Our target was N-acetyl-gamma-glutamyl-phosphate reductase from Gammaproteobacteria, possibly a single domain of it: MLNTLIVGASGYAGAELVTYVNRHPHMNITALTVSAQSNDAGKLISDLHPQLKGIVDLPLQPMSDISEFSPGVDVVFLATAHEVSHDLAPQFLEAGCVVFRPFRRVSC

We started from this antibody Fv, numbered sequentially along each chain: VH: DVKLVESGGGLVKPGGSLKLSCAASGFTFSDYEMSWVRQTPEKRLEWVAIIYSVRGKTYYSDSVKGRFTISRDNAKNTLYLQMSSLKSEDTAMYYCTRDQRRRGSNGYFYYWGQGTSVTVSS VL: DIQMTQSPASLSASVGETVTITCRASGNVNYNVAWYQQKQGKSPQLLVYNGSSSADGVPSRFSGSGSGTQYSLKINSLQPEDFGSYYCQHWRGKIYTFGGGTKLEIK

In silico complex, binder last:
């Protein structure tokens, strides 16, 4: 079972990744993060994305330093803007994580 | 059923060494992070060490770092704590622990063994 | 680095009462807080994690709440089996810290 962190989890791409990881037989969500200044910090992902109510009701946690979350994490999904992902990816790689960037987002 | 059974505790003099074991059953041992948590005679709970499942990374509390080594043998479903340079403040009941394996439950201690007692005294 | 100050250190209450135990962190722990019950002579048992999530098999009369630096465990309609010690615990990064405990005695 791979411990999985989803960074920048509040948007639509984040919600799709949460659904994917939640259904994956070999991945476990350890935490959902947003930037330290995000207006979504402290909210449940399921309050922002009602299709997740009763399925994944985890808080969106503010992250100011990756060391707050990276210990014991195997896989990181970066659902952040390109500039933020570019900054965070080397840090998580140095911490020993496998890093994935979001797939192409499908608009409804 | 998840079962954790600690052993190897005893009386030891300051500066001595002791190796604790935790026999695990009822789950796929190699899939889980394992920790040692201790309870002092004053009833304080203190996290001691953790070993992660996939890459075997270890972390220690500052009070034991450099003196204790956590390890695991996945073939024997056994967790270990090698304690060296023991001090009187290491006197405690030592518990083997595992998480609940629920979303966001990492970093919490859901399953606990019965504990094994370590007394460091002259 | 982060200290957990738990209050009260001891508490007496009657069956049927509602009690609240509080933990204050020296810095923001952002919902990475758990509560444990330890009955006399037994190992601790997890009640609540992530601030407010109930562990498996925990009665609904136990509820956690809080944010930032202050977290609480509430026990509604206290039962005789609820007496014992209660501990809060935080986790962030590789640091795990317990509060000092609260001994709950039934009058």
């Amino acid at each position: 079972m791979l411990n999985t962190l989803i960074v920048g989890a509040s948007g639509y791409a984040g919600a799709e990744l949460v659904t994917y990881v939640n259904r994956h037989p070999h991945m476990n969500i350890t935490a959902l993060t947003v930037s330290a200044q995000s207006n979504d910090a402290g909210k449940l992902i399921s309050d922002l994305h009602p299709q997740l109510k009763g399925i994944v009701d985890l808080p969106l946690q503010p992250m100011s330093d990756i060391s707050e979350f990276s210990p014991g994490v195997d896989v990181v999904f970066l659902a952040t803007a390109h500039e933020v992902s570019h900054d965070l990816a080397p840090q998580f790689l140095e911490a020993g994580c496998v890093v994935f960037r979001p797939f192409r987002r499908v608009s409804c | 059923d998840v079962k954790l059974v600690e052993s190897g505790g005893g009386l030891v003099k300051p500066g001595g060494s002791l190796k604790l074991s935790c026999a695990a059953s009822g789950f796929t041992f190699s899939d889980y992070e394992m920790s040692w948590v201790r309870q002092t005679p004053e009833k304080r709970l203190e996290w001691v060490a953790i070993i992660y499942s996939v890459r075997g990374k270890t972390y220690y509390s500052d009070s034991v770092k450099g003196r204790f080594t956590i390890s695991r043998d996945n073939a024997k479903n056994t967790l270990y704590l090698q304690m060296s340079s023991l001090k009187s403040e290491d006197t405690a009941m030592y518990y083997c622990t595992r998480d609940q394996r629920r979303r966001g439950s990492n970093g919490y201690f859901y399953y606990w063994g019965q504990g094994t007692s370590v007394t460091v005294s002259s | 680095d982060i200290q957990m100050t738990q209050s009260p250190a001891s508490l007496s209450a009657s069956v049927g009462e509602t009690v609240t135990i509080t933990c204050r962190a020296s810095g923001n722990v952002n919902y990475n807080v758990a509560w444990y019950q330890q009955k006399q002579g037994k190992s601790p048992q997890l009640l609540v994690y992530n601030g407010s999530s109930s562990a498996d098999g925990v009665p609904s009369r136990f509820s956690g709440s809080g944010s930032g630096t202050q977290y609480s465990l509430k026990i509604n309609s206290l039962q005789p089996e609820d007496f014992g010690s209660y501990y809060c615990q935080h986790w962030r990064g590789k640091i795990y810290t317990f509060g000092g405990g609260t001994k709950l005695e039934i009058k």

Every structure and binding effect here was computed, and none was measured.

## Design 1

We began with H:E33S and H:Y52F. (H: and L: mark the antibody's heavy and light chains; unprefixed residues are the target's.) In CDR-H1, H:E33 hydrogen-bonded to N3, and in CDR-H2, H:Y52 lay against G72.

The pair ranked worse, so the starting design remained the parent sequence. No reliable pose emerged. Serine may have been too short to reach N3, but the lost tyrosine hydroxyl could also have mattered.

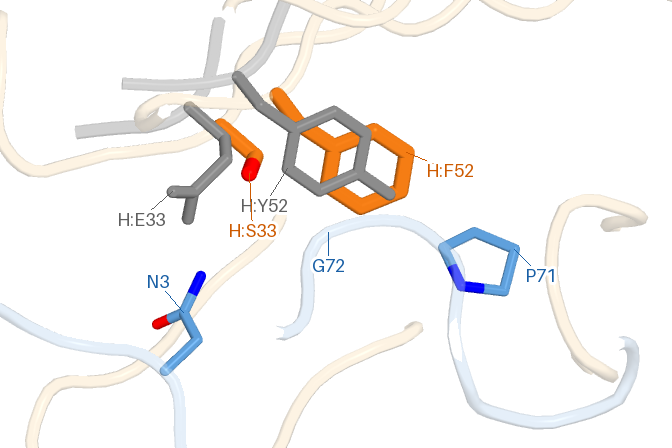
H:E33S and H:Y52F near N3, P71 and G72, with old side chains gray, new ones orange and target residues blue. Only one of the repeated predictions is pictured each time, with dashes for its possible hydrogen bonds; the text goes by what most predictions agree on, which may be fewer bonds.

## Design 2

Next came H:R103W and H:G104S in CDR-H3. The arginine hydrogen-bonded to N22 and the I55 backbone while resting on V56 and L58. The glycine paired with I29, backbone to backbone.

Predicted affinity fell sharply, and we kept the parent. The model could not place this variant confidently. Plausibly, tryptophan could not reproduce arginine's polar reach, or serine crowded the backbone pairing.

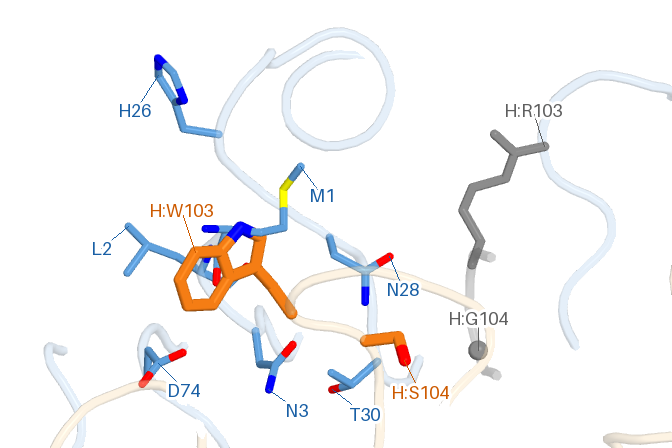
H:R103W and H:G104S overlaid on the parent's pose, with M1, L2, N3, H26, N28, T30 and D74.

## Design 3

Here we combined H:T58I with L:N30S. H:T58, in CDR-H2, had no stable contact with the target, while L:N30, in CDR-L1, leaned on P62.

This was a better predicted binder and became the parent sequence. L:S30 stayed against P62 and added hydrogen bonds to Q61 and the P62 backbone, while L:Y31 shifted from P59 to P62. The smaller serine probably let the loop settle against this strand. H:I58 made no steady contact, though an indirect contribution was possible.

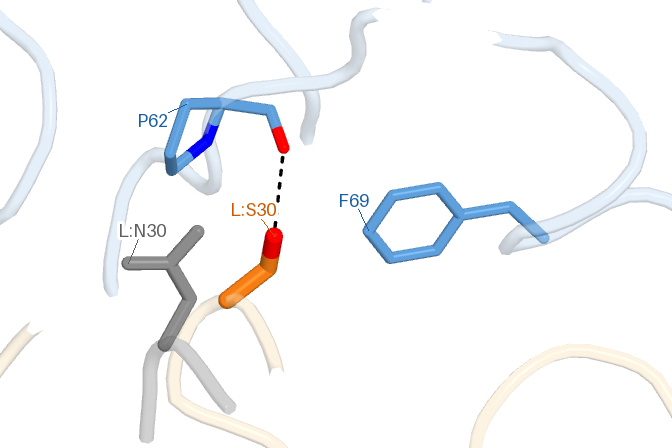
L:N30S beside P62 and F69.

## Design 4

Now consider H:R55W alone. This CDR-H2 arginine formed a salt bridge with D74 and a hydrogen bond to the G96 backbone.

Computed binding went down, and the mutation was dropped. Tryptophan lay against D74 and V98, and H:R101 picked up N28. That packing apparently could not replace a positive charge beside the aspartate.

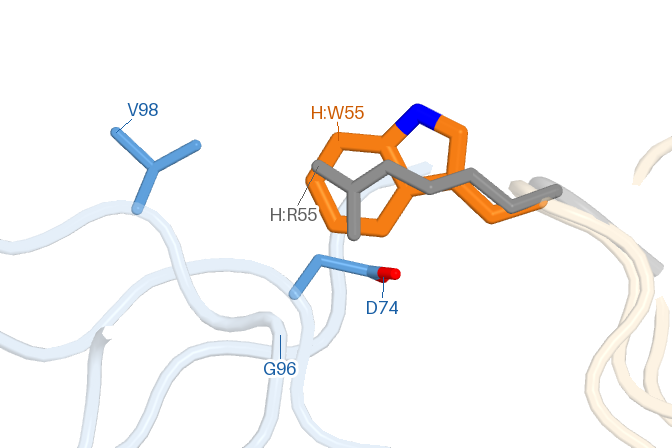
H:R55W with D74, G96 and V98.

## Design 5

H:Y52N and H:Y59M replaced the CDR-H2 tyrosines that covered G72 and P71, respectively.

The result was a much poorer predicted binder with no dependable pose, so the parent stood. Flat rings fit well against glycine and proline, which may explain the loss, although we could not divide the blame.

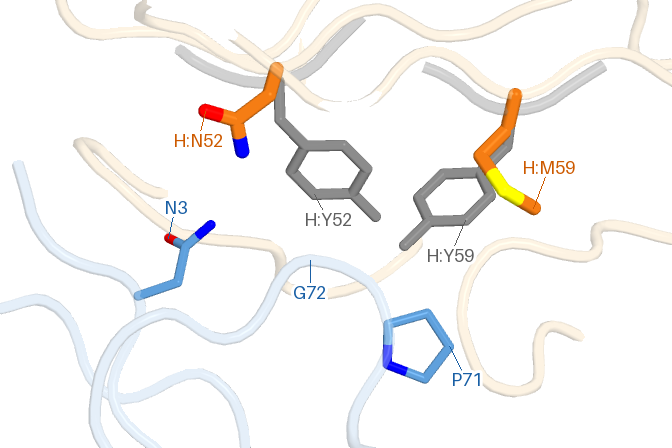
H:Y52N and H:Y59M overlaid on the parent's pose, with N3, P71 and G72.

## Design 6

On the light chain, we tried L:N32R and L:W91L. The CDR-L1 asparagine hydrogen-bonded to Q61, and the CDR-L3 tryptophan touched F69.

Predicted affinity rose, and both mutations were carried forward. L:R32 stretched along Q61 and F69 and hydrogen-bonded to the E68 backbone, while L:L91 had no lasting contact. L:N50 also gained a hydrogen bond to Q61, and L:Y31 reached A41. Perhaps removing the bulky ring made room for arginine, but neither mutation was tested alone.

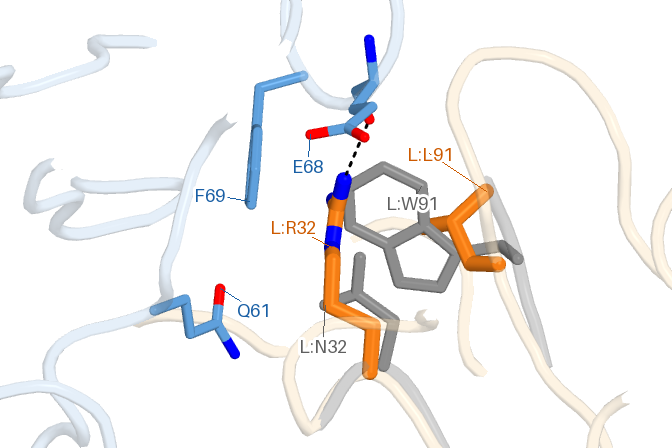
L:N32R and L:W91L around Q61, E68 and F69.

## Design 7

H:R55W returned, together with H:G104W. In this parent, H:R55 engaged D74 and the backbones of V73 and G96, and H:G104 paired with I29.

The combination ranked far worse and was discarded. Its pose was too uncertain to read. H:R55W had already been unfavorable alone, and a large ring at H:104 probably obstructed the close backbone approach as well.

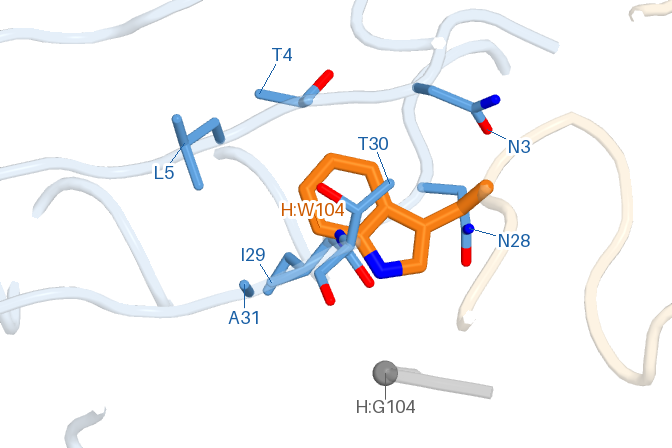
H:G104W overlaid on the parent's pose, with N3, T4, L5, N28, I29, T30 and A31.

## Design 8

What about the conservative mutation H:K57R? This CDR-H2 lysine hydrogen-bonded to the A95 backbone.

It was predicted to be harmless, with essentially no gain, and the parent stayed. Arginine traded A95 for a salt bridge to D74, packing on G72, and hydrogen bonds to the G72 and V73 backbones. Those richer contacts did not explain the flat outcome.

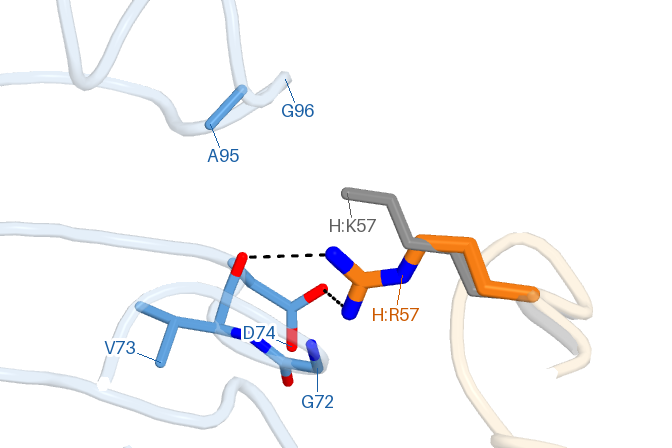
H:K57R among G72, V73, D74, A95 and G96.

## Design 9

Back in CDR-H3, we paired H:G104S with H:N106H. The glycine held the I29 backbone, and the asparagine hydrogen-bonded to N3 and N28 while touching T30.

Computed binding dropped steeply, so neither was kept. H:S104 touched L58 but lost I29, and H:H106 retained only T30. H:R103 also lost its hydrogen bonds to N22 and I55, and H:V54 left L2. The loop seemed to depend on a precise fit that one or both larger side chains disturbed.

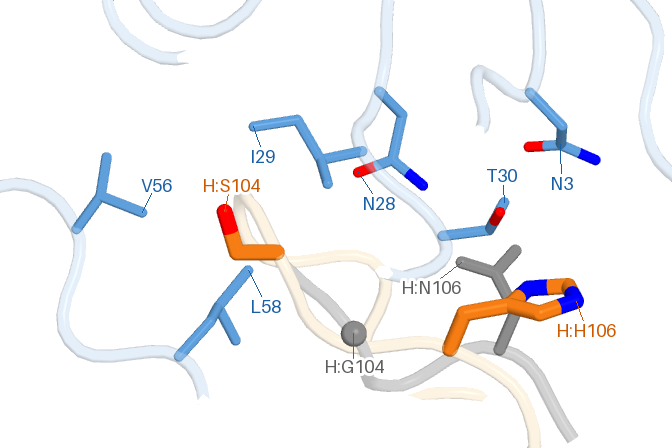
H:G104S and H:N106H with N3, N28, I29, T30, V56 and L58.

## Design 10

H:R103D and L:R92P each removed an arginine. H:R103 spanned N22, I55, V56 and L58, while L:R92, in CDR-L3, formed a salt bridge with E68.

Together they were predicted to be very harmful, and we set them aside. Aspartate only grazed L58, and proline hardly reached E68. The bonds from H:G104 to I29, and from L:R32 and L:G93 to E68, vanished too. Each long arginine had probably helped hold its neighbors in place.

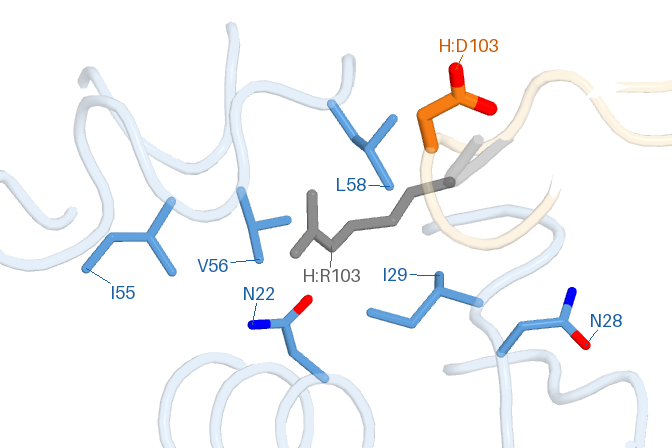
H:R103D with N22, N28, I29, I55, V56 and L58.

## Design 11

We then tried L:N50Q and L:K94L. The CDR-L2 asparagine hydrogen-bonded to Q61, and the CDR-L3 lysine rested on P71.

This design ranked worse, leaving the parent unchanged. Glutamine kept Q61 and added P59, leucine still touched P71, and L:Y31 lost A41. Such modest changes offered no clear explanation.

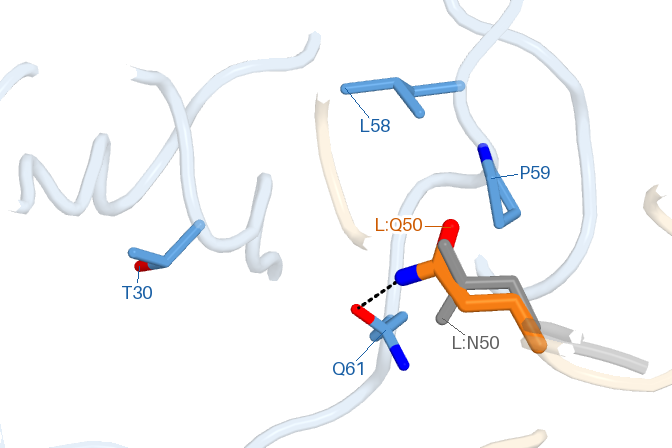
L:N50Q near T30, L58, P59 and Q61.

## Design 12

L:S30N restored the original asparagine. The serine had been hydrogen-bonding to the P62 backbone and nestling against P62 and F69.

Predicted affinity fell, so serine stayed. Asparagine preserved the P62 contacts but lost F69, while L:Y31 lost A41 and L:R92 no longer packed against E68. This single mutation supported the idea that serine's size let the surrounding loops fit better.

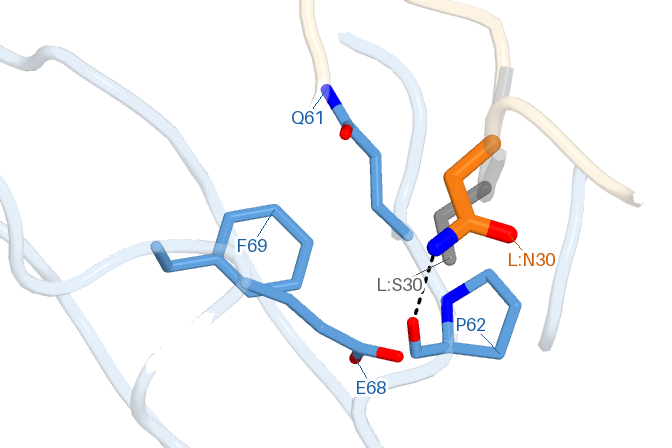
L:S30N with Q61, P62, E68 and F69.

## Design 13

H:V54G and L:S30G stripped away two side chains. The CDR-H2 valine touched L2 and D74, and the serine sat against P62 and F69.

We got a poorer predicted binder and retained the parent. The glycines merely brushed D74 and Q61, respectively, and L:R92 again lost its packing against E68. Smaller was apparently not enough at L:30, although losing the valine could also have accounted for the decline.

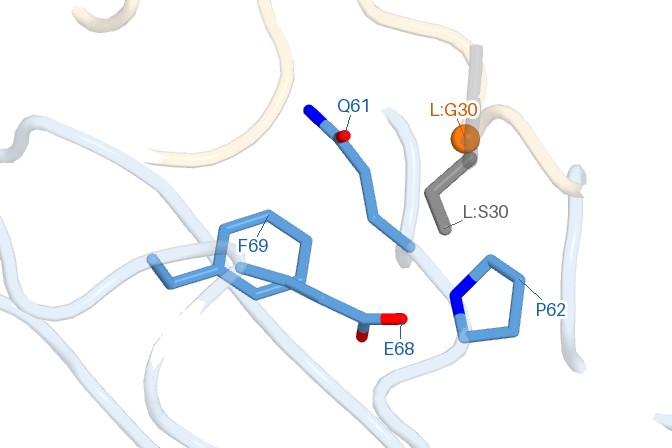
L:S30G with Q61, P62, E68 and F69.

## Design 14

We revisited H:K57R, this time with L:V29L. The lysine bonded to the A95 backbone, and the CDR-L1 valine had no steady target contact.

Computed binding went up, and this became the parent sequence. H:R57 engaged G72, V73 and D74 as before, while L:L29 made no stable contact. Since H:K57R alone had been neutral, the gain likely came from leucine or from the combination. Leucine may have supported CDR-L1 from within, but the contacts did not reveal how.

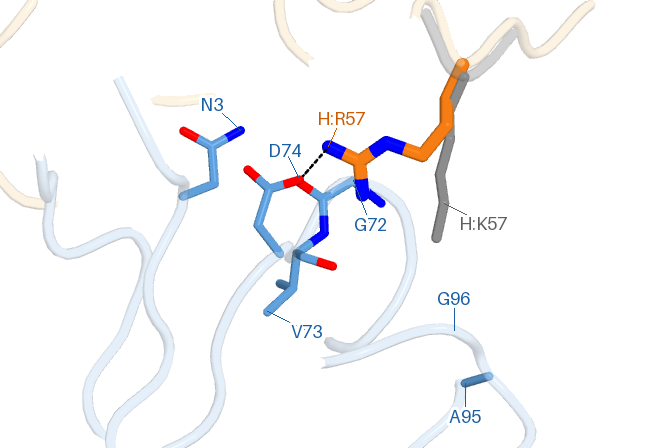
H:K57R with N3, G72, V73, D74, A95 and G96.

## Design 15

L:S53L changed a CDR-L2 serine that had no regular contact with the target.

The mutation was predicted to be helpful, and we carried it forward. Leucine reached P59, probably extending the interface by covering the nonpolar proline ring.

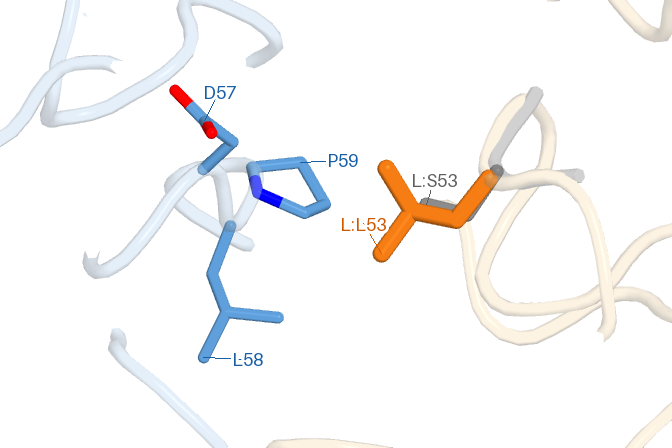
L:S53L beside D57, L58 and P59.

## Design 16

L:S30N and L:L53S reverted two positions together. The serine had bonded to and packed against P62, and the leucine had covered P59.

This ranked far worse, and the parent was retained. L:N30 still held P62, but L:S53 no longer reached P59. L:N50 lost both P59 and Q61, and L:Y31 lost A41. Each position had mattered alone, so both reversions probably loosened this patch.

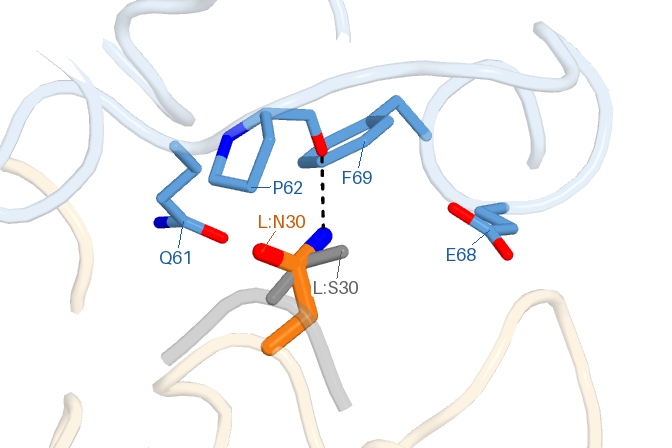
L:S30N with Q61, P62, E68 and F69.

## What this target wants

Design 15 was the best overall, and a far better predicted binder than the start, with a confidently modelled interface. It carried H:K57R, H:T58I, L:V29L, L:N30S, L:N32R, L:S53L and L:W91L: VH: DVKLVESGGGLVKPGGSLKLSCAASGFTFSDYEMSWVRQTPEKRLEWVAIIYSVRGRIYYSDSVKGRFTISRDNAKNTLYLQMSSLKSEDTAMYYCTRDQRRRGSNGYFYYWGQGTSVTVSS VL: DIQMTQSPASLSASVGETVTITCRASGNLSYRVAWYQQKQGKSPQLLVYNGSLSADGVPSRFSGSGSGTQYSLKINSLQPEDFGSYYCQHLRGKIYTFGGGTKLEIK

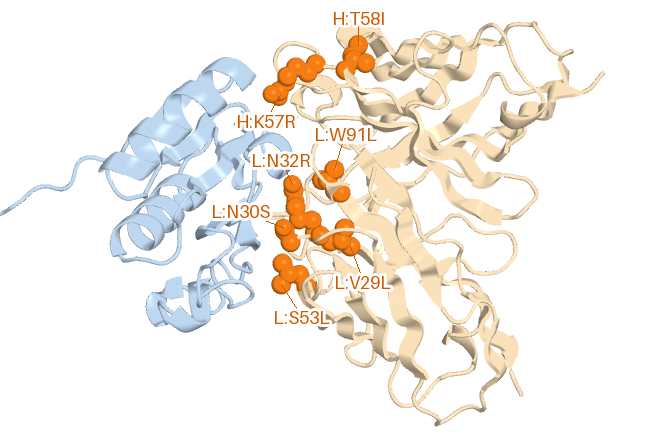
The final complex, with the target pale blue, the binder pale orange and side chains that differ from the start as orange spheres.

On the heavy chain, the predictions favored arginine at H:55 facing D74, with another tolerated at H:57, and tyrosines at H:52 and H:59 over G72 and P71. They also favored keeping CDR-H3 intact: a long arginine at H:103 for N22, V56 and L58, glycine at H:104 for the I29 backbone, and asparagine at H:106 for N3 and N28. Apart from H:55 and H:57, these preferences came from paired mutations.

The light chain offered most of the room for improvement. There the predictions favored a small, polar serine at L:30 against P62 and a nonpolar leucine at L:53 over P59. Around E68 and F69, they favored arginine at L:32, paired with leucine at L:91, and retaining arginine at L:92.

They argued against tryptophan at H:55, asparagine at L:30, any side chain tried at H:104, and combinations that removed the CDR-H2 tyrosines or the arginines at H:103 and L:92.